The target is a ketosteroid isomerase from Actinomycetes.

Target sequence: MTARTTPTVRGTAHTGGRRTSAGCAAVGERTIHGVTHREFTKLPELYAEDAVVEHPFAPVGSPERLLRGRDELREHFSRVLTRGLDMRAEDLLVHETADPEVIIAEFNYRGRVAATAEPIEIACVFVIRLRDGRIVSSRDHAHRAASPPGSC

Starting binder sequence: SEKEFFEKMRAVLNEALERLKKGGKRKDIIKSIAKEFEKIKEEYKNDYGALLEDMELLIESAPEDKFDEIIKTMLKFVKKVLRLMK

This is the structural model for those sequences.
């Protein structure tokens, strides 16, 4: 069945970025699917050198709660890789805002912890600000499902 | 509680969509959302306040033809969080 298509950019299918900033949406999609494709060493290049990334739902004191600059982002993505979370982005929709350099990405990360096969589901809404084709700030609202009872 | 926080958010966003369905004015709906989110932010003062700030900004700045879509997106996220909390 090859007639069904899955839109990757919400809003319109217009080429040339007339009503949706296609360039900004594409960077957002690449960043999010970098996890899906396990491209963790390339992901920091999508960010400005002085980019700020927040994970407000992360536990207080965790290193990923506030990441400043590419070096901290490299360390973060390295930790994601070594954590053994085998997950991918699903149901991704990118919404435009009144500012063409601000996008909203809604999606879910789904998968499993590789070592234990414990299922993972993370509900995500990311608010991403870009400038000159690079992410300058991102607020990653990501809520992970609690572990099932008795899984400890 | 965190569950209460998201339940209150859900109520505010549901009411906003109901007012849109009934022909409510965007300006009045934005003002109502901002007022209710401020109450929630002050009452709970938790780490989820950043989400309220972002939602307010995005709803206030939404393109005219995307206003309901952005509210629906935010409501969908809140519902997903509540489902995962069970």
């Amino acid at each position: 069945m090859t007639a069904r298509t899955t839109p990757t950019v919400r809003g319109t299918a217009h080429t040339g970025g007339r009503r949706t900033s296609a360039g900004c949406a594409a960077v957002g999609e690449r960043t999010i699917h970098g996890v899906t494709h396990r491209e963790f060493t390339k992901l920091p290049e999508l960010y400005a050198e002085d980019a700020v990334v927040e994970h407000p739902f992360a536990p207080v004191g965790s290193p990923e709660r506030l990441l400043r600059g590419r070096d901290e982002l490299r360390e973060h993505f390295s930790r994601v890789l070594t954590r053994g979370l085998d997950m991918r982005a699903e149901d991704l929709l990118v919404h435009e805002t009144a500012d063409p350099e601000v996008i909203i990405a809604e999606f879910n990360y789904r998968g499993r912890v590789a070592a234990t096969a414990e299922p993972i589901e993370i509900a995500c809404v990311f608010v991403i600000r870009l400038r000159d084709g690079r992410i300058v700030s991102s607020r990653d609202h990501a809520h992970r499902a609690a572990s099932p009872p008795g899984s400890c | 509680s965190e569950k209460e926080f998201f339940e209150k958010m859900r109520a505010v966003l549901n009411e906003a969509l109901e007012r849109l369905k009934k022909g409510g004015k965007r300006k009045d709906i934005i003002k109502s959302i901002a007022k209710e989110f401020e109450k929630i932010k002050e009452e709970y003062k938790n780490d989820y306040g950043a989400l309220l700030e972002d939602m307010e900004l995005l709803i206030e700045s939404a393109p005219e033809d995307k206003f309901d879509e952005i509210i629906k997106t935010m409501l969908k996220f809140v519902k997903k969080v509540l489902r995962l909390m069970k």

All structures and binding outcomes here are computational predictions, and none comes from an experiment.

The starting binder is the first template. Its Lys66, in a loop, rests against the target's Glu96. Is the Lys66 to Glu candidate an improvement or a regression in binding?

Prediction: A regression. Glu66 only grazes the target's His14 and Glu96, and binder Glu69 loses its hydrogen bond to target His95. A negative charge near Glu96 may be unwelcome.

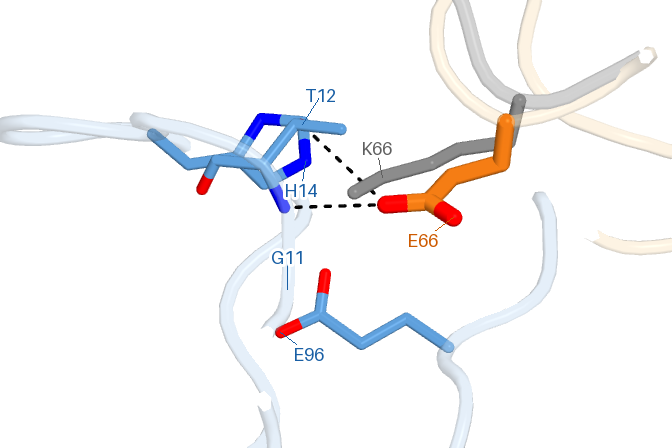
Lys66 to Glu near target His14 and Glu96, with the old side chain gray, the new one orange and target residues blue. These views use one predicted model apiece and draw its polar contacts as dashes; the text counts only contacts that most of the models share.

Binder Asp54, in helix 3, touches the target's Val127, forms a salt bridge with its Arg139 and hydrogen-bonds to its His141. Would Asp54 to Lys be expected to raise or lower binding?

Prediction: Lower it sharply. No reliable bound arrangement emerges. Reversing the charge probably turns the attraction to Arg139 into repulsion.

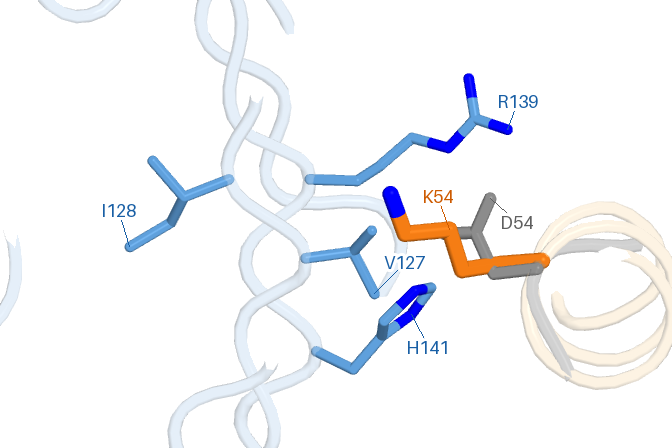
Asp54 to Lys, overlaid on the template's pose, with target Val127, Arg139 and His141.

Binder Lys76, in helix 4, lies against the target's Glu106 and forms a salt bridge with it. Say we engineer Lys76 to Arg: gain, loss or no real change?

Prediction: Gain. Arg76 keeps the salt bridge, and its broad guanidinium group may pair with the carboxylate more favorably. This candidate becomes the template.

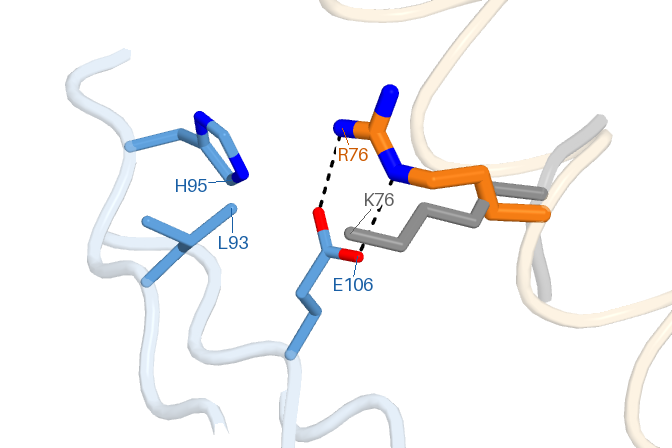
Lys76 to Arg beside target Leu93, His95 and Glu106.

Binder Thr73 touches and hydrogen-bonds to the target's His95 and Glu106, while binder Arg76 pairs with Glu106. Will the target be bound less tightly after Thr73 to Val and Arg76 to Glu?

Prediction: Yes, much less tightly. Val73 touches both residues without hydrogen bonds, and Glu76 has no lasting contact. Placing an acid near Glu106 is a plausible cause, though the two substitutions are not separated.

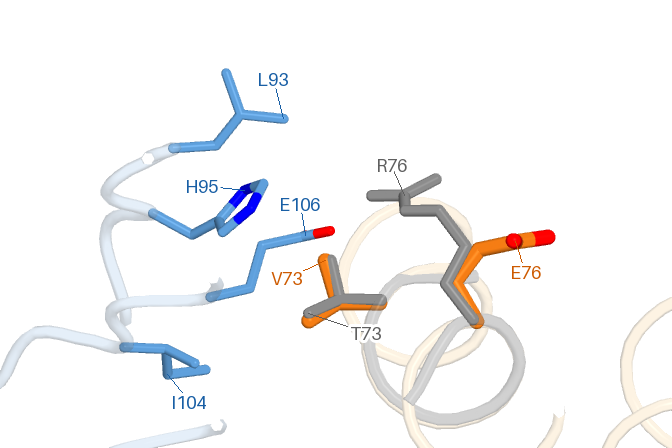
Thr73 to Val and Arg76 to Glu near target His95 and Glu106.

Binder Leu51 and Phe77 both contact the target's Phe57 and His141, and Phe77 also covers its Ala123, Cys124 and Val125. Is Leu51 to Met with Phe77 to Met an improvement or a regression?

Prediction: A large regression, with no dependable placement on the target. Methionine is hydrophobic too, but flexible chains may fill this patch less well than a branched leucine and a flat ring. Either substitution could be responsible.

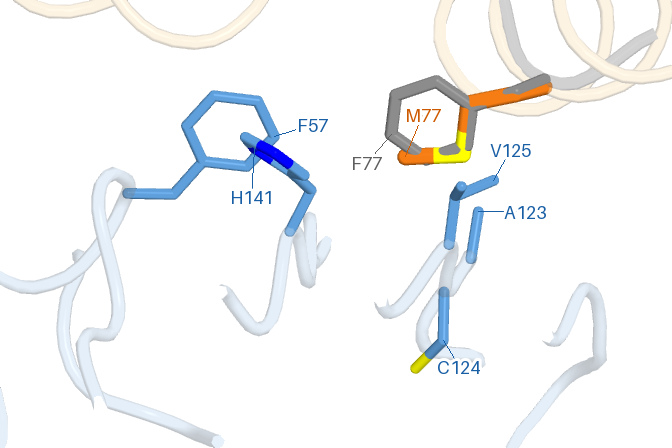
Phe77 to Met with target Phe57, Val125 and His141.

In the current template, which carries Arg76, binder Lys66 only brushes the target's Glu96. Would Lys66 to Glu be expected to raise or lower binding here?

Prediction: Lower it. Glu66 makes just a faint contact with target Gly11. Such sparse contacts explain little, but both results at this position fit charge repulsion from Glu96.

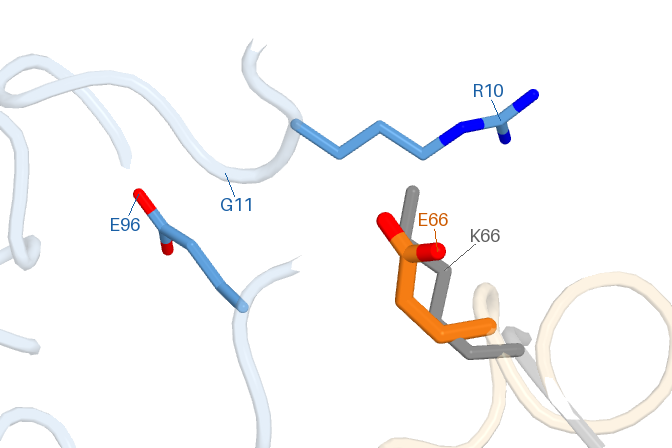
Lys66 to Glu near target Arg10, Gly11 and Glu96.

Binder Ala16, in helix 1, has no persistent contact with the target. Say we make Ala16 to Gly: gain, loss or no real change?

Prediction: No real change. Gly16 also stays clear of the target, and any cost of glycine to the helix does not show. The template keeps Ala16.

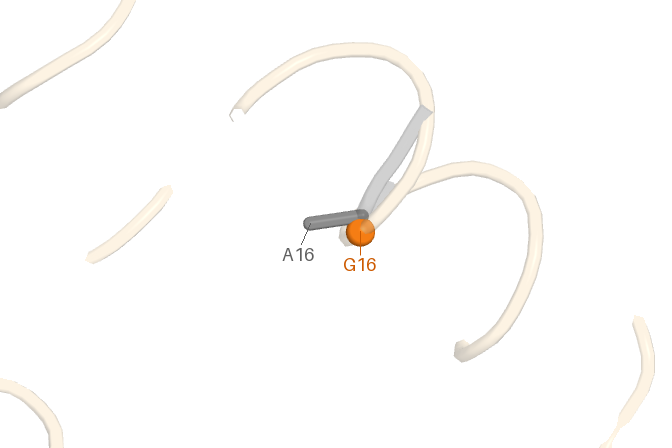
Ala16 to Gly, with no target residue near enough to draw.

Binder Ile70, in helix 4, lightly touches the target's Glu96 and Ile104. Will the target be bound less tightly after Ile70 to Val?

Prediction: Yes, less tightly. Val70 retains only a light touch on Ile104. Losing one carbon may loosen the hydrophobic fit, although contacts this faint are weak evidence.

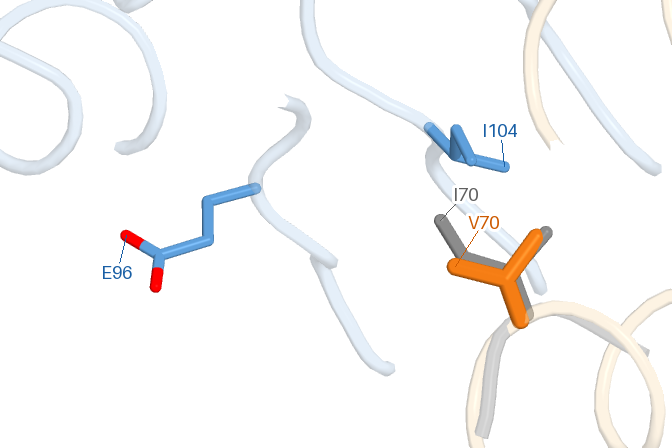
Ile70 to Val beside target Glu96 and Ile104.

Binder Asp47, in helix 3, lies against the target's Arg65 and forms a salt bridge with it. Is Asp47 to Pro an improvement or a regression?

Prediction: Neither; it performs on par. Pro47 gives up the bridge and settles against target Pro56 and Phe57. Binder Glu2 and Phe6 reach target His143, while binder Phe77 and Leu84 lose some contacts. These shifts may cancel out, and the template keeps Asp47.

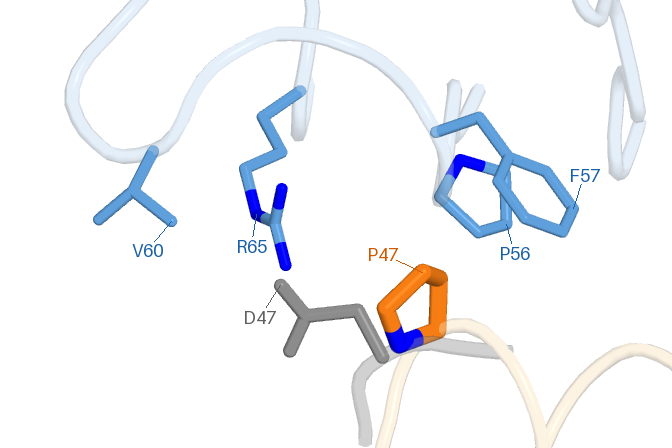
Asp47 to Pro with target Pro56, Phe57 and Arg65.

Binder Leu51 sits against the target's Phe57 and His141, and binder Ser61 just reaches its Ala98. Would Leu51 to Gln with Ser61 to Thr be expected to raise or lower binding?

Prediction: Lower it greatly. Gln51 keeps both neighbors and hydrogen-bonds to the backbone of target Pro56, while Thr61 still only skims Ala98. Binder Asp47, Ala50 and Asp54 each lose a contact. A polar amide may suit this aromatic patch poorly, but Thr61 could share the blame.

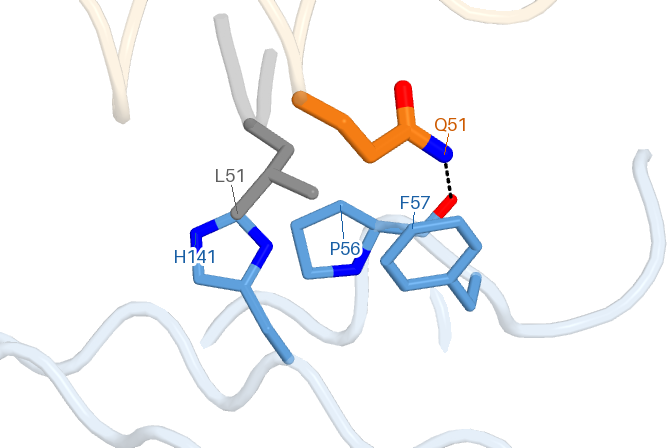
Leu51 to Gln with target Pro56, Phe57 and His141.

Binder Ser61 brushes the target's Ala98, and binder Thr73 hydrogen-bonds to its His95 and Glu106. Say we introduce Ser61 to Trp and Thr73 to Tyr: gain, loss or no real change?

Prediction: A large loss. Trp61 touches target Asp99 and forms a backbone-to-backbone hydrogen bond with Ala98, but Tyr73 contacts only His95. Binder Glu69 and Phe77 each lose a contact too. One or both new rings may be too bulky for the helices to seat properly.

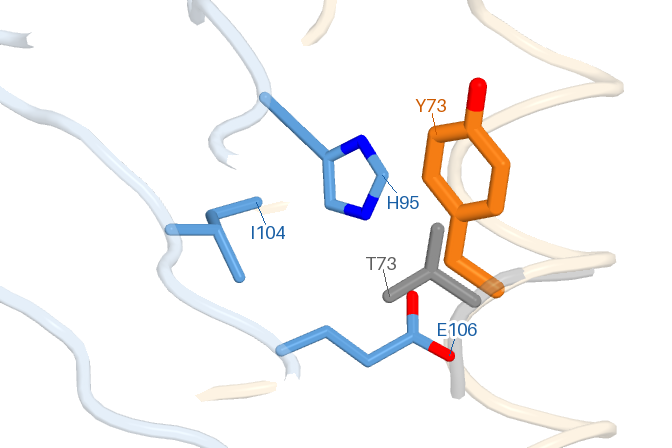
Thr73 to Tyr with target His95, Ile104 and Glu106.

Binder Pro63, in a loop, rests on the target's Thr97 and Ala98, and binder Arg76 pairs with its Glu106. Will the target be bound less tightly after Pro63 to Asn and Arg76 to Ala?

Prediction: Yes, far less tightly. Asn63 makes only glancing contact with those two loop residues, and Ala76 has no steady partner. Both a lost salt bridge and a more flexible binder loop could contribute.

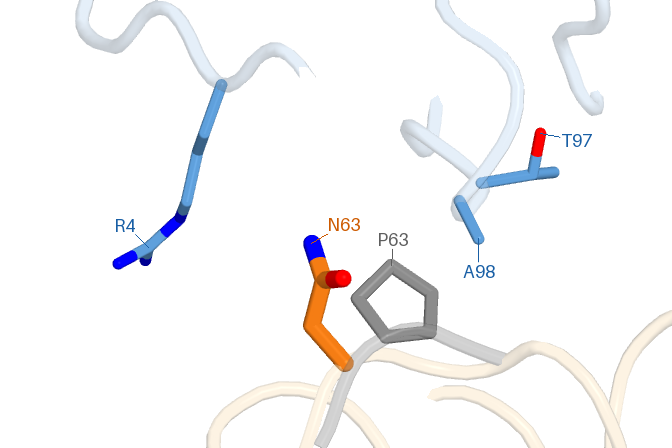
Pro63 to Asn near target Thr97 and Ala98.

In the template, binder Glu2 in helix 1 makes no lasting target contact, and binder Tyr48 leans on the target's Phe57. Is Glu2 to Arg with Tyr48 to Glu an improvement or a regression?

Prediction: An improvement. Arg2 hydrogen-bonds to target His143, Glu48 still touches Phe57, and binder Leu58 gains contact with target Thr97. Arginine's reach may help, but neither substitution is tried alone, so the credit belongs to the pair. Both join Arg76 in the new template.

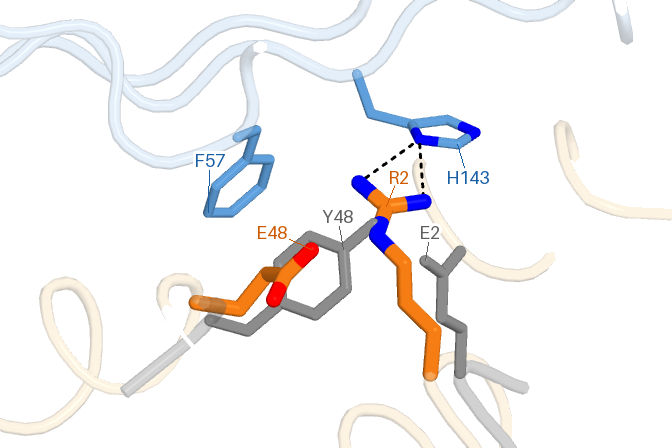
Tyr48 to Glu and Glu2 to Arg with target Phe57 and His143.

Binder Thr73 still touches and hydrogen-bonds to the target's His95 and Glu106. Would Thr73 to Ile be expected to raise or lower binding?

Prediction: Neither; binding likely stays about the same. Ile73 nestles against target His95 and Ile104, so hydrophobic contact may make up for the missing hydrogen bonds. This also suggests that the earlier Val73 with Glu76 candidate suffers mainly from Glu76. The template keeps Thr73.

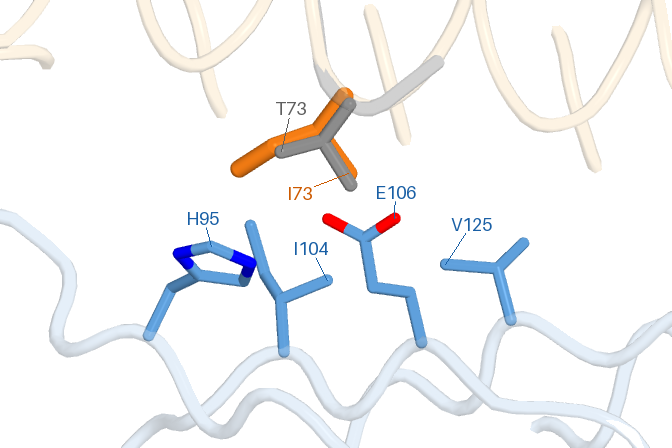
Thr73 to Ile with target His95, Ile104 and Glu106.

Binder Glu69 touches the target's His95, and binder Phe77 spans its Phe57, Ala123, Cys124, Val125 and His141. Say we combine Glu69 to Gly and Phe77 to Val: gain, loss or no real change?

Prediction: A large loss. Gly69 has no steady contact, and Val77 reaches only target Glu106 and Val125. Binder Arg2, Leu84 and Met85 all lose hold of target His143. Valine is probably too small to replace the ring, though glycine may also weaken helix 4.

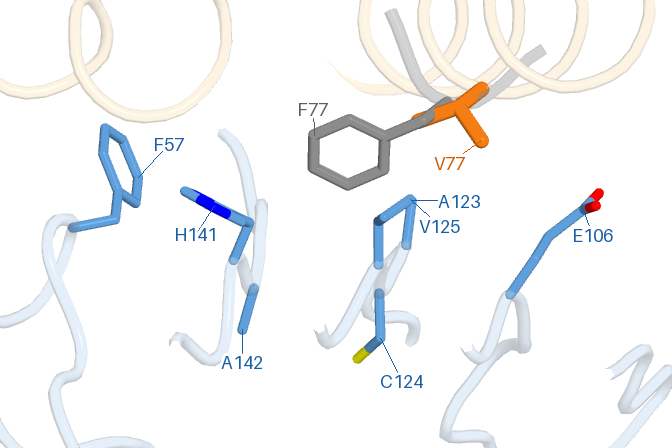
Phe77 to Val with target Phe57, Glu106, Val125 and His141.

Binder Leu84, near the end of helix 4, contacts the target's Glu121, Ala123, His143 and Ala145. Will the target be bound less tightly after Leu84 to Met?

Prediction: No, about equally tightly. Met84 keeps the same neighbors, and binder Lys80 gains a hydrogen bond to target Asn108. This site appears to accept either hydrophobic chain, and the template keeps Leu84.

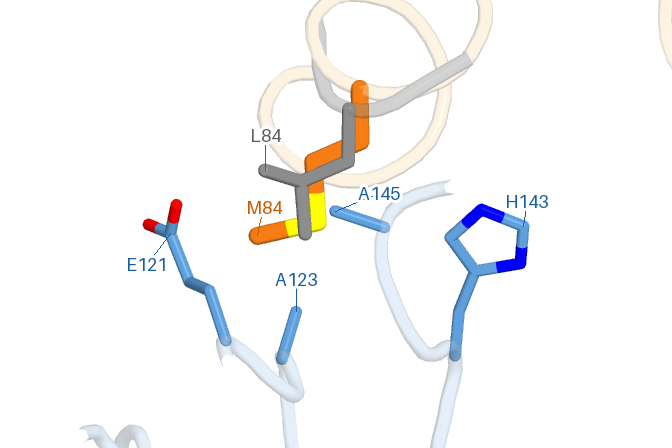
Leu84 to Met with target Glu121, Ala123, His143 and Ala145.

The best design overall carries Glu2 to Arg, Tyr48 to Glu and Lys76 to Arg. It is predicted to bind far better than the starting binder, with a confidently modelled interface.

Final binder sequence: SRKEFFEKMRAVLNEALERLKKGGKRKDIIKSIAKEFEKIKEEYKNDEGALLEDMELLIESAPEDKFDEIIKTMLRFVKKVLRLMK

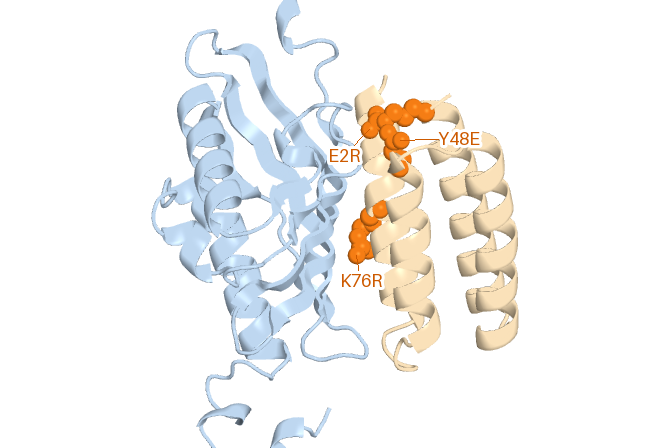
The final complex, with the target pale blue, the binder pale orange and side chains that differ from the start as orange spheres.

For this target, the predictions favor a binder whose helices 3 and 4 lay hydrophobic side chains across the target's strands and its Phe57 loop. Binder Leu51 and Phe77 cover target Phe57 and His141, and binder Leu58 and Ile70 meet target Ile104. Around them, complementary charges are favored: Asp at binder position 54 for target Arg139, and Arg over Lys at 76 for target Glu106. Arg2, reaching target His143, is favored together with Glu48.

There is latitude elsewhere in the binder, since Gly16, Pro47, Ile73 and Met84 each leave predicted binding about unchanged. The predictions argue against Lys at 54, Glu at 66 and Val at 70. On the weaker evidence of paired substitutions, they also discourage replacing Leu51, Pro63 or Phe77, removing the positive charge at 76, and putting large rings at both 61 and 73.